Side-chain changes in a minibinder against a PTS EIIA type-4 domain

The target is a PTS EIIA type-4 domain-containing protein from Lactobacillales.

Target sequence: MAQVILTAHGHLAAEMKASAEMLFGDLPDFHTIDFLAEDGLDSLSEKIYQKMKTLNCPLIIFADLFGGTPFNASCSVVLKHPELEAEIISGMSLPLVLELAAMLKNRPIGEAASALLDLASDSVRLFDKHLKPLETEEEDFS

Starting binder sequence: GNPRGEQVVKVKLTRYEGGLSIIEFDVSGQYTEKEREKILERFEKWLIERKLSFEERMANLAELRRILEKHRIDD

Here is the predicted structure of the unmutated complex.
């Protein structure tokens, strides 16, 4: 079963998992690695590598920021260890983490990573305060 | 009166131009775990039939679940 590493600046990865679990339920296959003030490229790379070795399975690594240390460390580990089966994605957000959680139930990591790229453009919406209501309906589920 | 109170789980969906859908909840009464899960299952199907996006469905299901938890009754 494919697994996920969320990695990000500060405590964002841990809080992102907590938020996703509020909506999705338990995510035991999602792991977090925080990039803290005391970390650098080398220490974070070592944390990522050791987690990947322990999991020993196909992985998606989802980083917060393209070009940030979580992303670059992940790339560095995979380039150094090409035997590891991993996809690396940036631009972590709650909607994309939720989509990933749903997809990995029935898709291999390559397909999931590609689908996330396609979904990214719709993950941010702008409100138009001039919108007019079209219709309203009600239902009682008691 | 009724020891569980009047049971209402009303959902109001307002659709706007541009694909915006806003859902409002009006919940009263008390519900067992089995009742709450059945309500959520029916609500999920209702959302799917109305073609709300995955994100909208997840958010609204989570919100109704949170509201129903405040209206729980054991066994």
């Amino acid at each position: 079963m494919a697994q996920v590493i969320l990695t990000a600046h500060g405590h964002l990865a841990a809080e992102m998992k907590a938020s996703a679990e509020m909506l999705f339920g338990d995510l035991p296959d999602f792991h977090t690695i925080d990039f803290l003030a005391e970390d650098g490229l080398d220490s974070l790379s070592e944390k990522i590598y050791q987690k990947m070795k322990t999991l020993n399975c196909p992985l998606i690594i989802f980083a917060d920021l393209f070009g940030g240390t979580p992303f670059n460390a992940s790339c560095s580990v995979v380039l150094k260890h090409p035997e590891l089966e991993a996809e690396i994605i940036s631009g972590m957000s709650l909607p994309l983490v939720l989509e990933l959680a749903a997809m990995l139930k029935n898709r291999p990591i390559g397909e999931a990573a590609s689908a996330l790229l396609d979904l990214a453009s719709d993950s941010v919406r702008l409100f138009d305060k001039h919108l007019k209501p079209l219709e309203t309906e009600e239902e009682d589920f008691s | 009166g009724n020891p569980r109170g009047e049971q209402v789980v009303k959902v109001k969906l307002t659709r706007y131009e541009g694909g915006l859908s806003i859902i409002e909840f009006d919940v009263s009464g008390q519900y067992t775990e089995k009742e709450r899960e059945k309500i959520l299952e029916r609500f999920e199907k209702w959302l799917i039939e109305r073609k709300l996006s995955f994100e909208e469905r997840m958010a609204n299901l989570a919100e109704l679940r949170r509201i129903l938890e405040k209206h729980r009754i054991d066994d």

All structures and effects on binding here are a model's predictions, and none has been measured.

The first candidate makes the change W46M in the starting binder, which serves as the reference, and the predicted result is a loss of binding. In the binder's first helix, W46 lies against target E137, E139 and F141. Methionine still reaches E139 and F141 but gives up E137, and contacts shift along the binder's first strand. The broad indole ring probably covers this stretch of the target better than a thin, flexible chain. W46 stays.

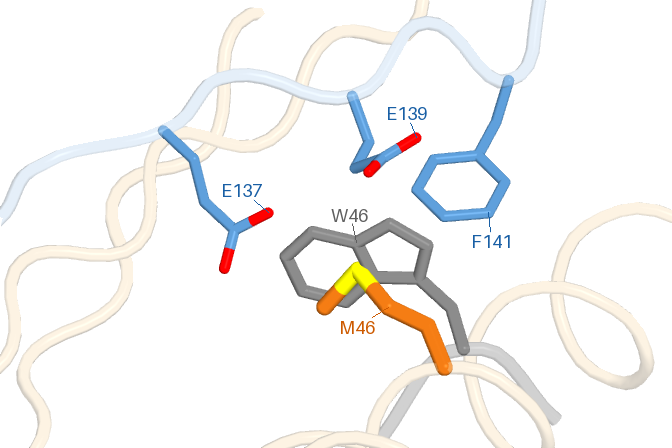
W46M beside target E137, E139 and F141, with the old side chain in gray, the new one in orange and target residues in blue. Throughout, dashed lines are the polar contacts of just the one model drawn; the discussion ignores those that don't recur across predictions.

After V9F, in the binder's first strand, the predicted affinity is lower. Valine touches target F141 and S142 and makes a backbone hydrogen bond to D140. Phenylalanine keeps F141 and trades the D140 bond for backbone bonds to S142, while binder I39 loses contact with F141. The larger ring may disturb the fit around that target side chain, and it is not kept.

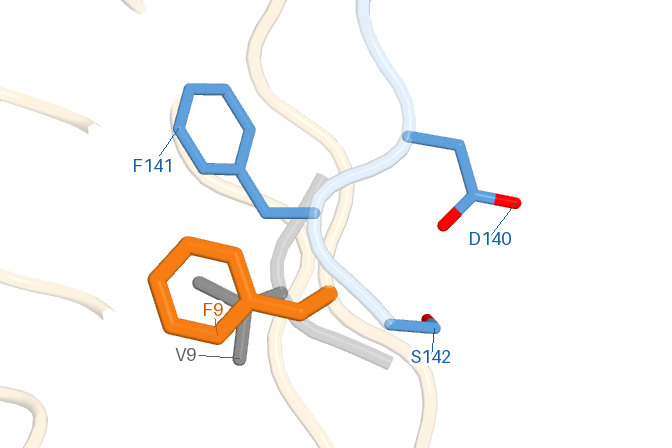
V9F with target D140, F141 and S142.

The K12E candidate has a lower computed affinity than the reference. K12, also in the first strand, rests against target T136 and E138. Glutamate retains the T136 contact but places a negative charge near E138. Repulsion from this very acidic segment is a likely cause, and lysine remains.

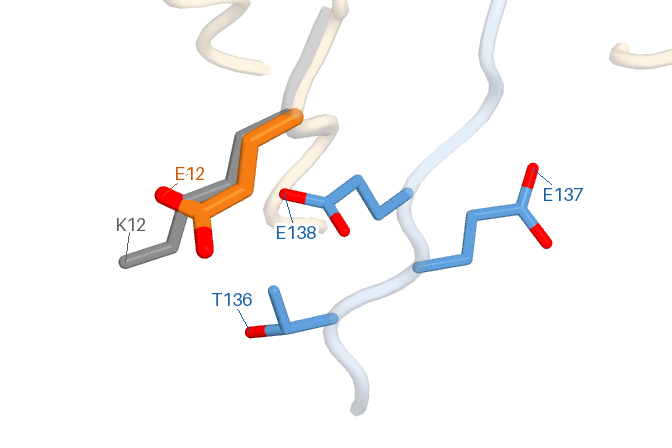
K12E with target T136, E137 and E138.

The binder is next changed by R50S, and modelled binding is impaired. From the first helix, R50 lies against target E137 and forms a salt bridge with it, whereas serine scarcely reaches it. Charge and bulk disappear together, so this candidate alone cannot say which matters. Arginine is retained.

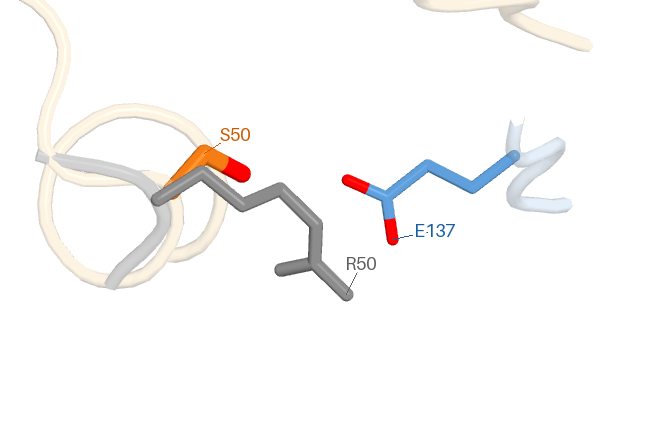
R50S with target E137.

According to the model, binding after R15K moves neither up nor down. Both residues pair the binder's first strand with the backbone of target L134 and E135, and both touch E135. Lysine lacks arginine's salt bridge to E135, which suggests that the bridge contributes little. The reference is unchanged.

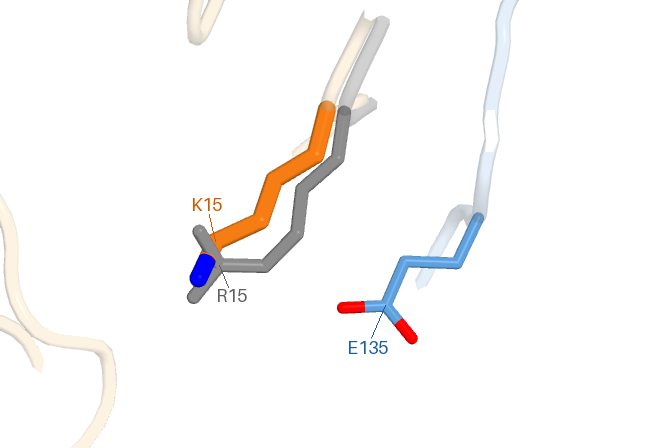
R15K with target E135.

For E55I, the predicted direction of binding is upward. E55, in the binder's second helix, touches target P95 and sits close to the like charge of E99. Isoleucine removes that charge and fits against P95, L98 and E99. Elsewhere, binder G18 gains a backbone hydrogen bond to target R125, and binder M58 takes over from F54 in touching L98. Relief of repulsion and better nonpolar contact plausibly both help. This candidate becomes the reference.

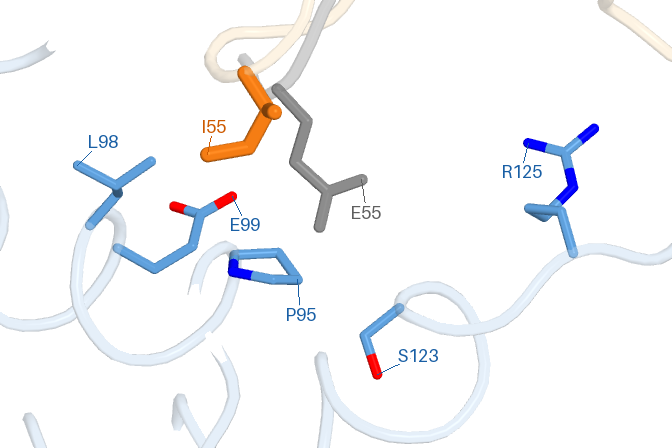
E55I with target P95, L98, E99, S123 and R125.

The prediction for R50W is essentially no change in binding. Tryptophan loses the salt bridge to target E137 but spreads across E135 and E137, while binder R15 loses its side-chain contact and salt bridge with E135. Together with the serine result, this suggests that reaching and covering E137 matters more at position 50 than positive charge. The reference keeps R50.

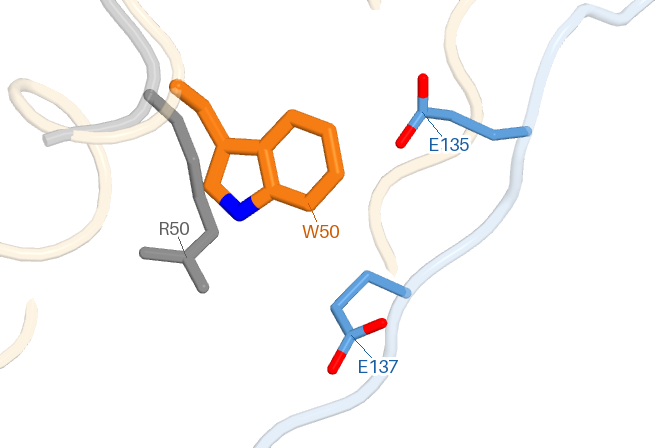
R50W with target E135 and E137.

After K10L, the computed affinity for the target is higher. Lysine at this first-strand position only grazes target E138, E139 and D140, while leucine settles against E138. Even a glutamate offers nonpolar carbons, and close contact with them may be worth more than a loosely placed opposite charge. K10L joins E55I in the reference.

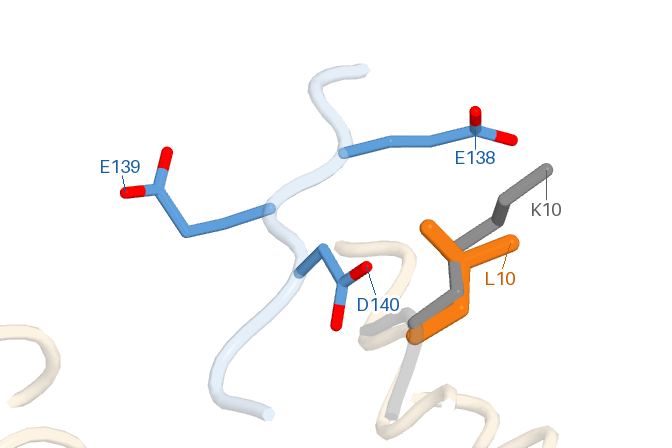
K10L with target E138, E139 and D140.

The V8T candidate is similar to the reference in predicted affinity. Near the start of the first strand, valine and threonine alike make only glancing contact with target D140 and S142, which may explain why the added hydroxyl matters little. Binder Y31 gains a contact with S142 without evident benefit, and V8 stays.

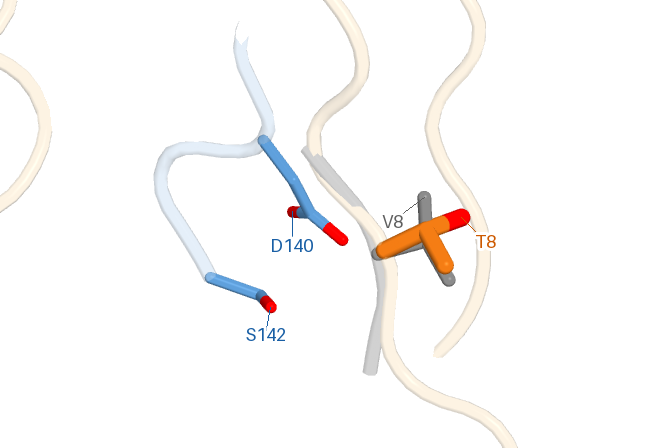
V8T with target D140 and S142.

When the binder is changed by L13I, no net effect on binding is predicted. Both isomers lie against target E137 and keep the first strand's backbone hydrogen bond with it, so the position of the side-chain branch seems unimportant. Leucine is retained.

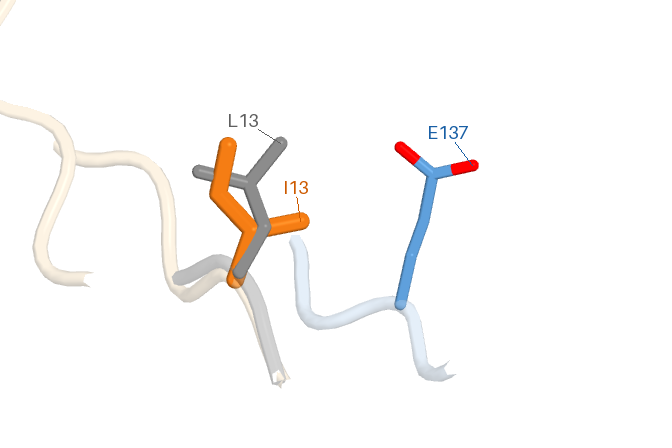
L13I with target E137.

In the model, V9N moves binding downward from the reference. Asparagine preserves valine's contacts with target D140, F141 and S142, so those do not explain the loss. Nearby, binder L10 shifts from target E138 to D140, and binder Y31 meets S142. Since phenylalanine also loses here, position 9 appears to prefer a compact, nonpolar residue suited to a strand. V9 stays.

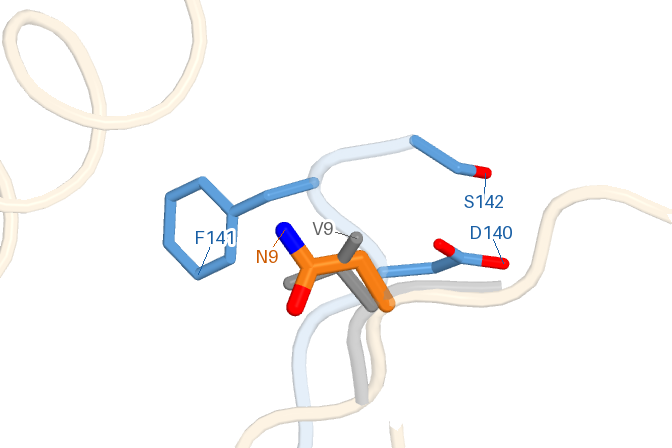
V9N with target D140, F141 and S142.

R15K is tried again, now alongside K10L and E55I, and predicted binding shows no shift in either direction. As before, the salt bridge to target E135 disappears while the backbone pairing with L134 and E135 survives. The reference keeps arginine.

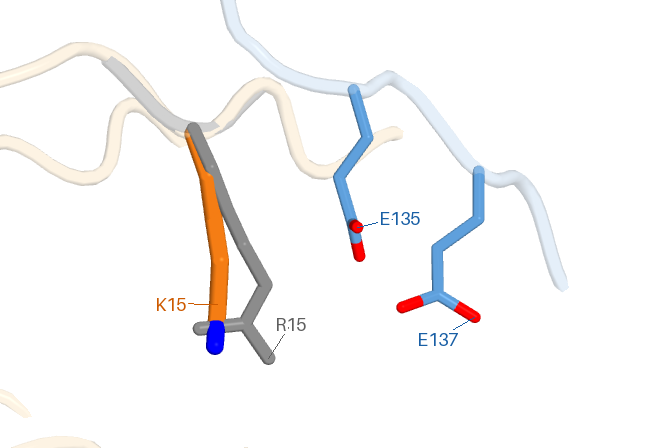
R15K with target E135 and E137.

The prediction for K12R/G18K/M58I is a gain in binding. In the first strand, R12 keeps lysine's contacts with target T136 and E138 and adds a salt bridge to E138. In the following loop, K18 keeps glycine's backbone bond to target R125, forms a salt bridge with D128 and lies against L131. In the second helix, I58 touches target L23, F24 and L98, as methionine does. Binder E17 also gains a hydrogen bond to the backbone of target K132, and binder F54 regains L98. The new charge pairs are a plausible source of the gain, but no single change can be credited. All three enter the reference.

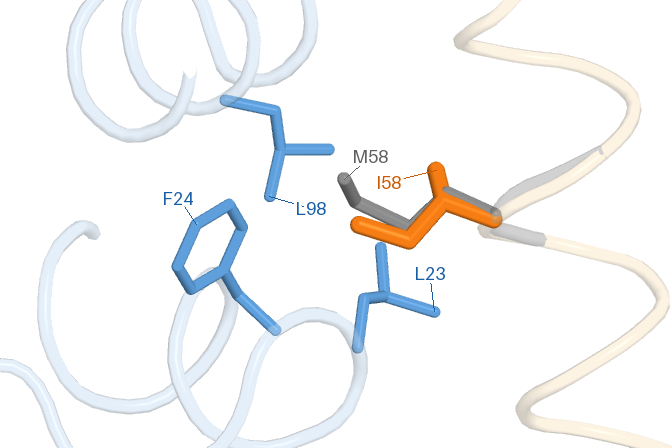
M58I with target L23, F24 and L98.

After V11T/I39M/I55K, the predicted affinity is far lower. T11, in the first strand, keeps valine's contacts and adds a hydrogen bond to the backbone of target E139, but brings a polar group beside F141. In the first helix, residue 39 leaves target F141 for S142. In the second, K55 still touches target P95 and forms a salt bridge with E99, but loses L98. Binder E17 also loses its added bond to target K132. Poorer nonpolar contact at two sites may outweigh the new polar bonds, although the effects cannot be separated. None of these changes is kept.

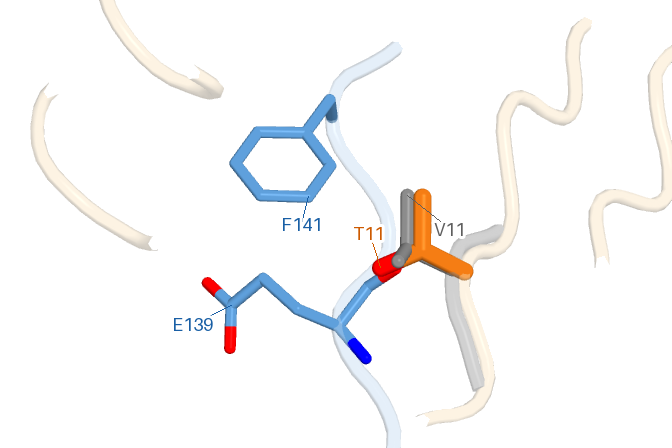
V11T with target E139 and F141.

The V8I candidate has about the same computed affinity as the reference. Like valine and threonine, isoleucine merely brushes target D140 and S142, consistent with a position at the margin of the interface. V8 again stays.

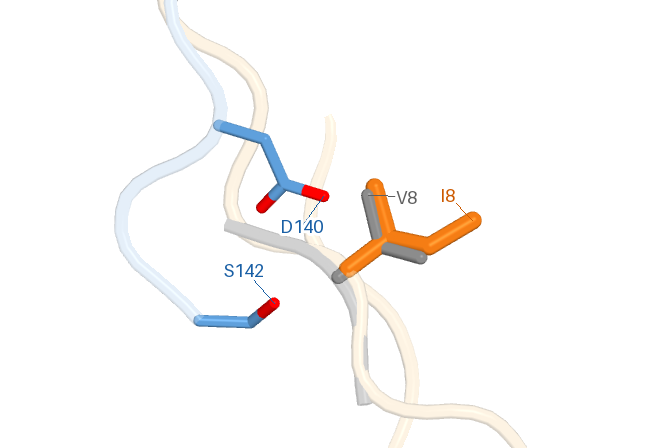
V8I with target D140 and S142.

The binder is changed by F54A, and weaker binding is predicted to follow. From the second helix, the F54 ring spans target F24, L98, E99 and A102, whereas alanine makes only faint contact with E99. The change probably leaves a largely nonpolar patch uncovered, and F54 is retained.

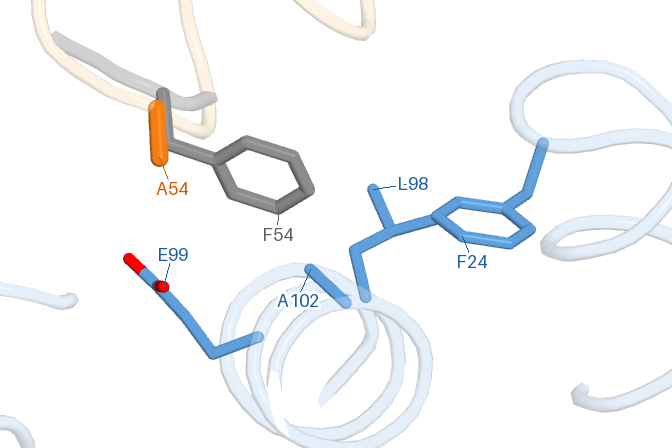
F54A with target F24, L98, E99 and A102.

The best design overall carries K10L/K12R/G18K/E55I/M58I. It is predicted to bind far better than the starting binder, and its interface is modelled with confidence.

Final binder sequence: GNPRGEQVVLVRLTRYEKGLSIIEFDVSGQYTEKEREKILERFEKWLIERKLSFIERIANLAELRRILEKHRIDD

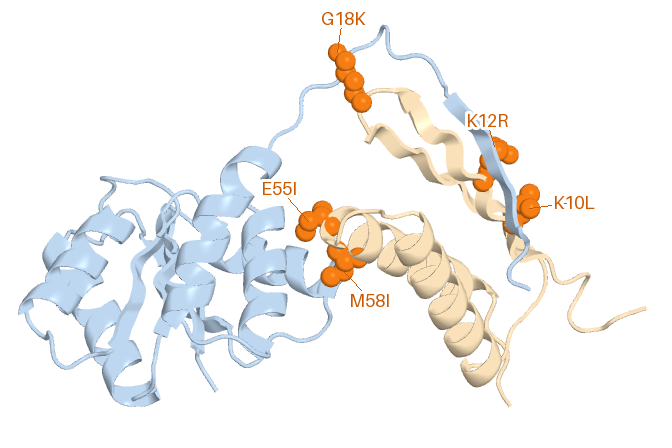
The whole final complex, with the target in pale blue, the binder in pale orange and the side chains that differ from the start as orange spheres.

The predictions favor a binder that holds two parts of this target. One is the acidic strand and its flanking residues, from K132 to S142, which pairs backbone to backbone with binder residues 9 to 17. Here binder V9, V11, I39, R42, F43 and W46 surround target F141, and the favored choices are compact valine at 9, leucine at 10, a broad ring at 46 and a side chain at 50 large enough to cover target E137. A positive residue suits position 12, facing target E138. Lysine at 18, facing target D128, also appears suitable, though it is tested only in combination. Binder positions 8, 13 and 15 tolerate conservative changes.

The other part is the helical patch of target L23, F24, P95, L98, E99 and A102, where the predictions favor nonpolar binder side chains: an aromatic ring at 54, isoleucine at 55, and isoleucine or methionine at 58. They disfavor acidic residues facing target E99 or E138, smaller side chains at binder positions 46, 50 and 54, and a bulky or polar residue at 9. On the evidence of one combined candidate, they also disfavor trading nonpolar contact around target F141 and L98 for extra polar bonds.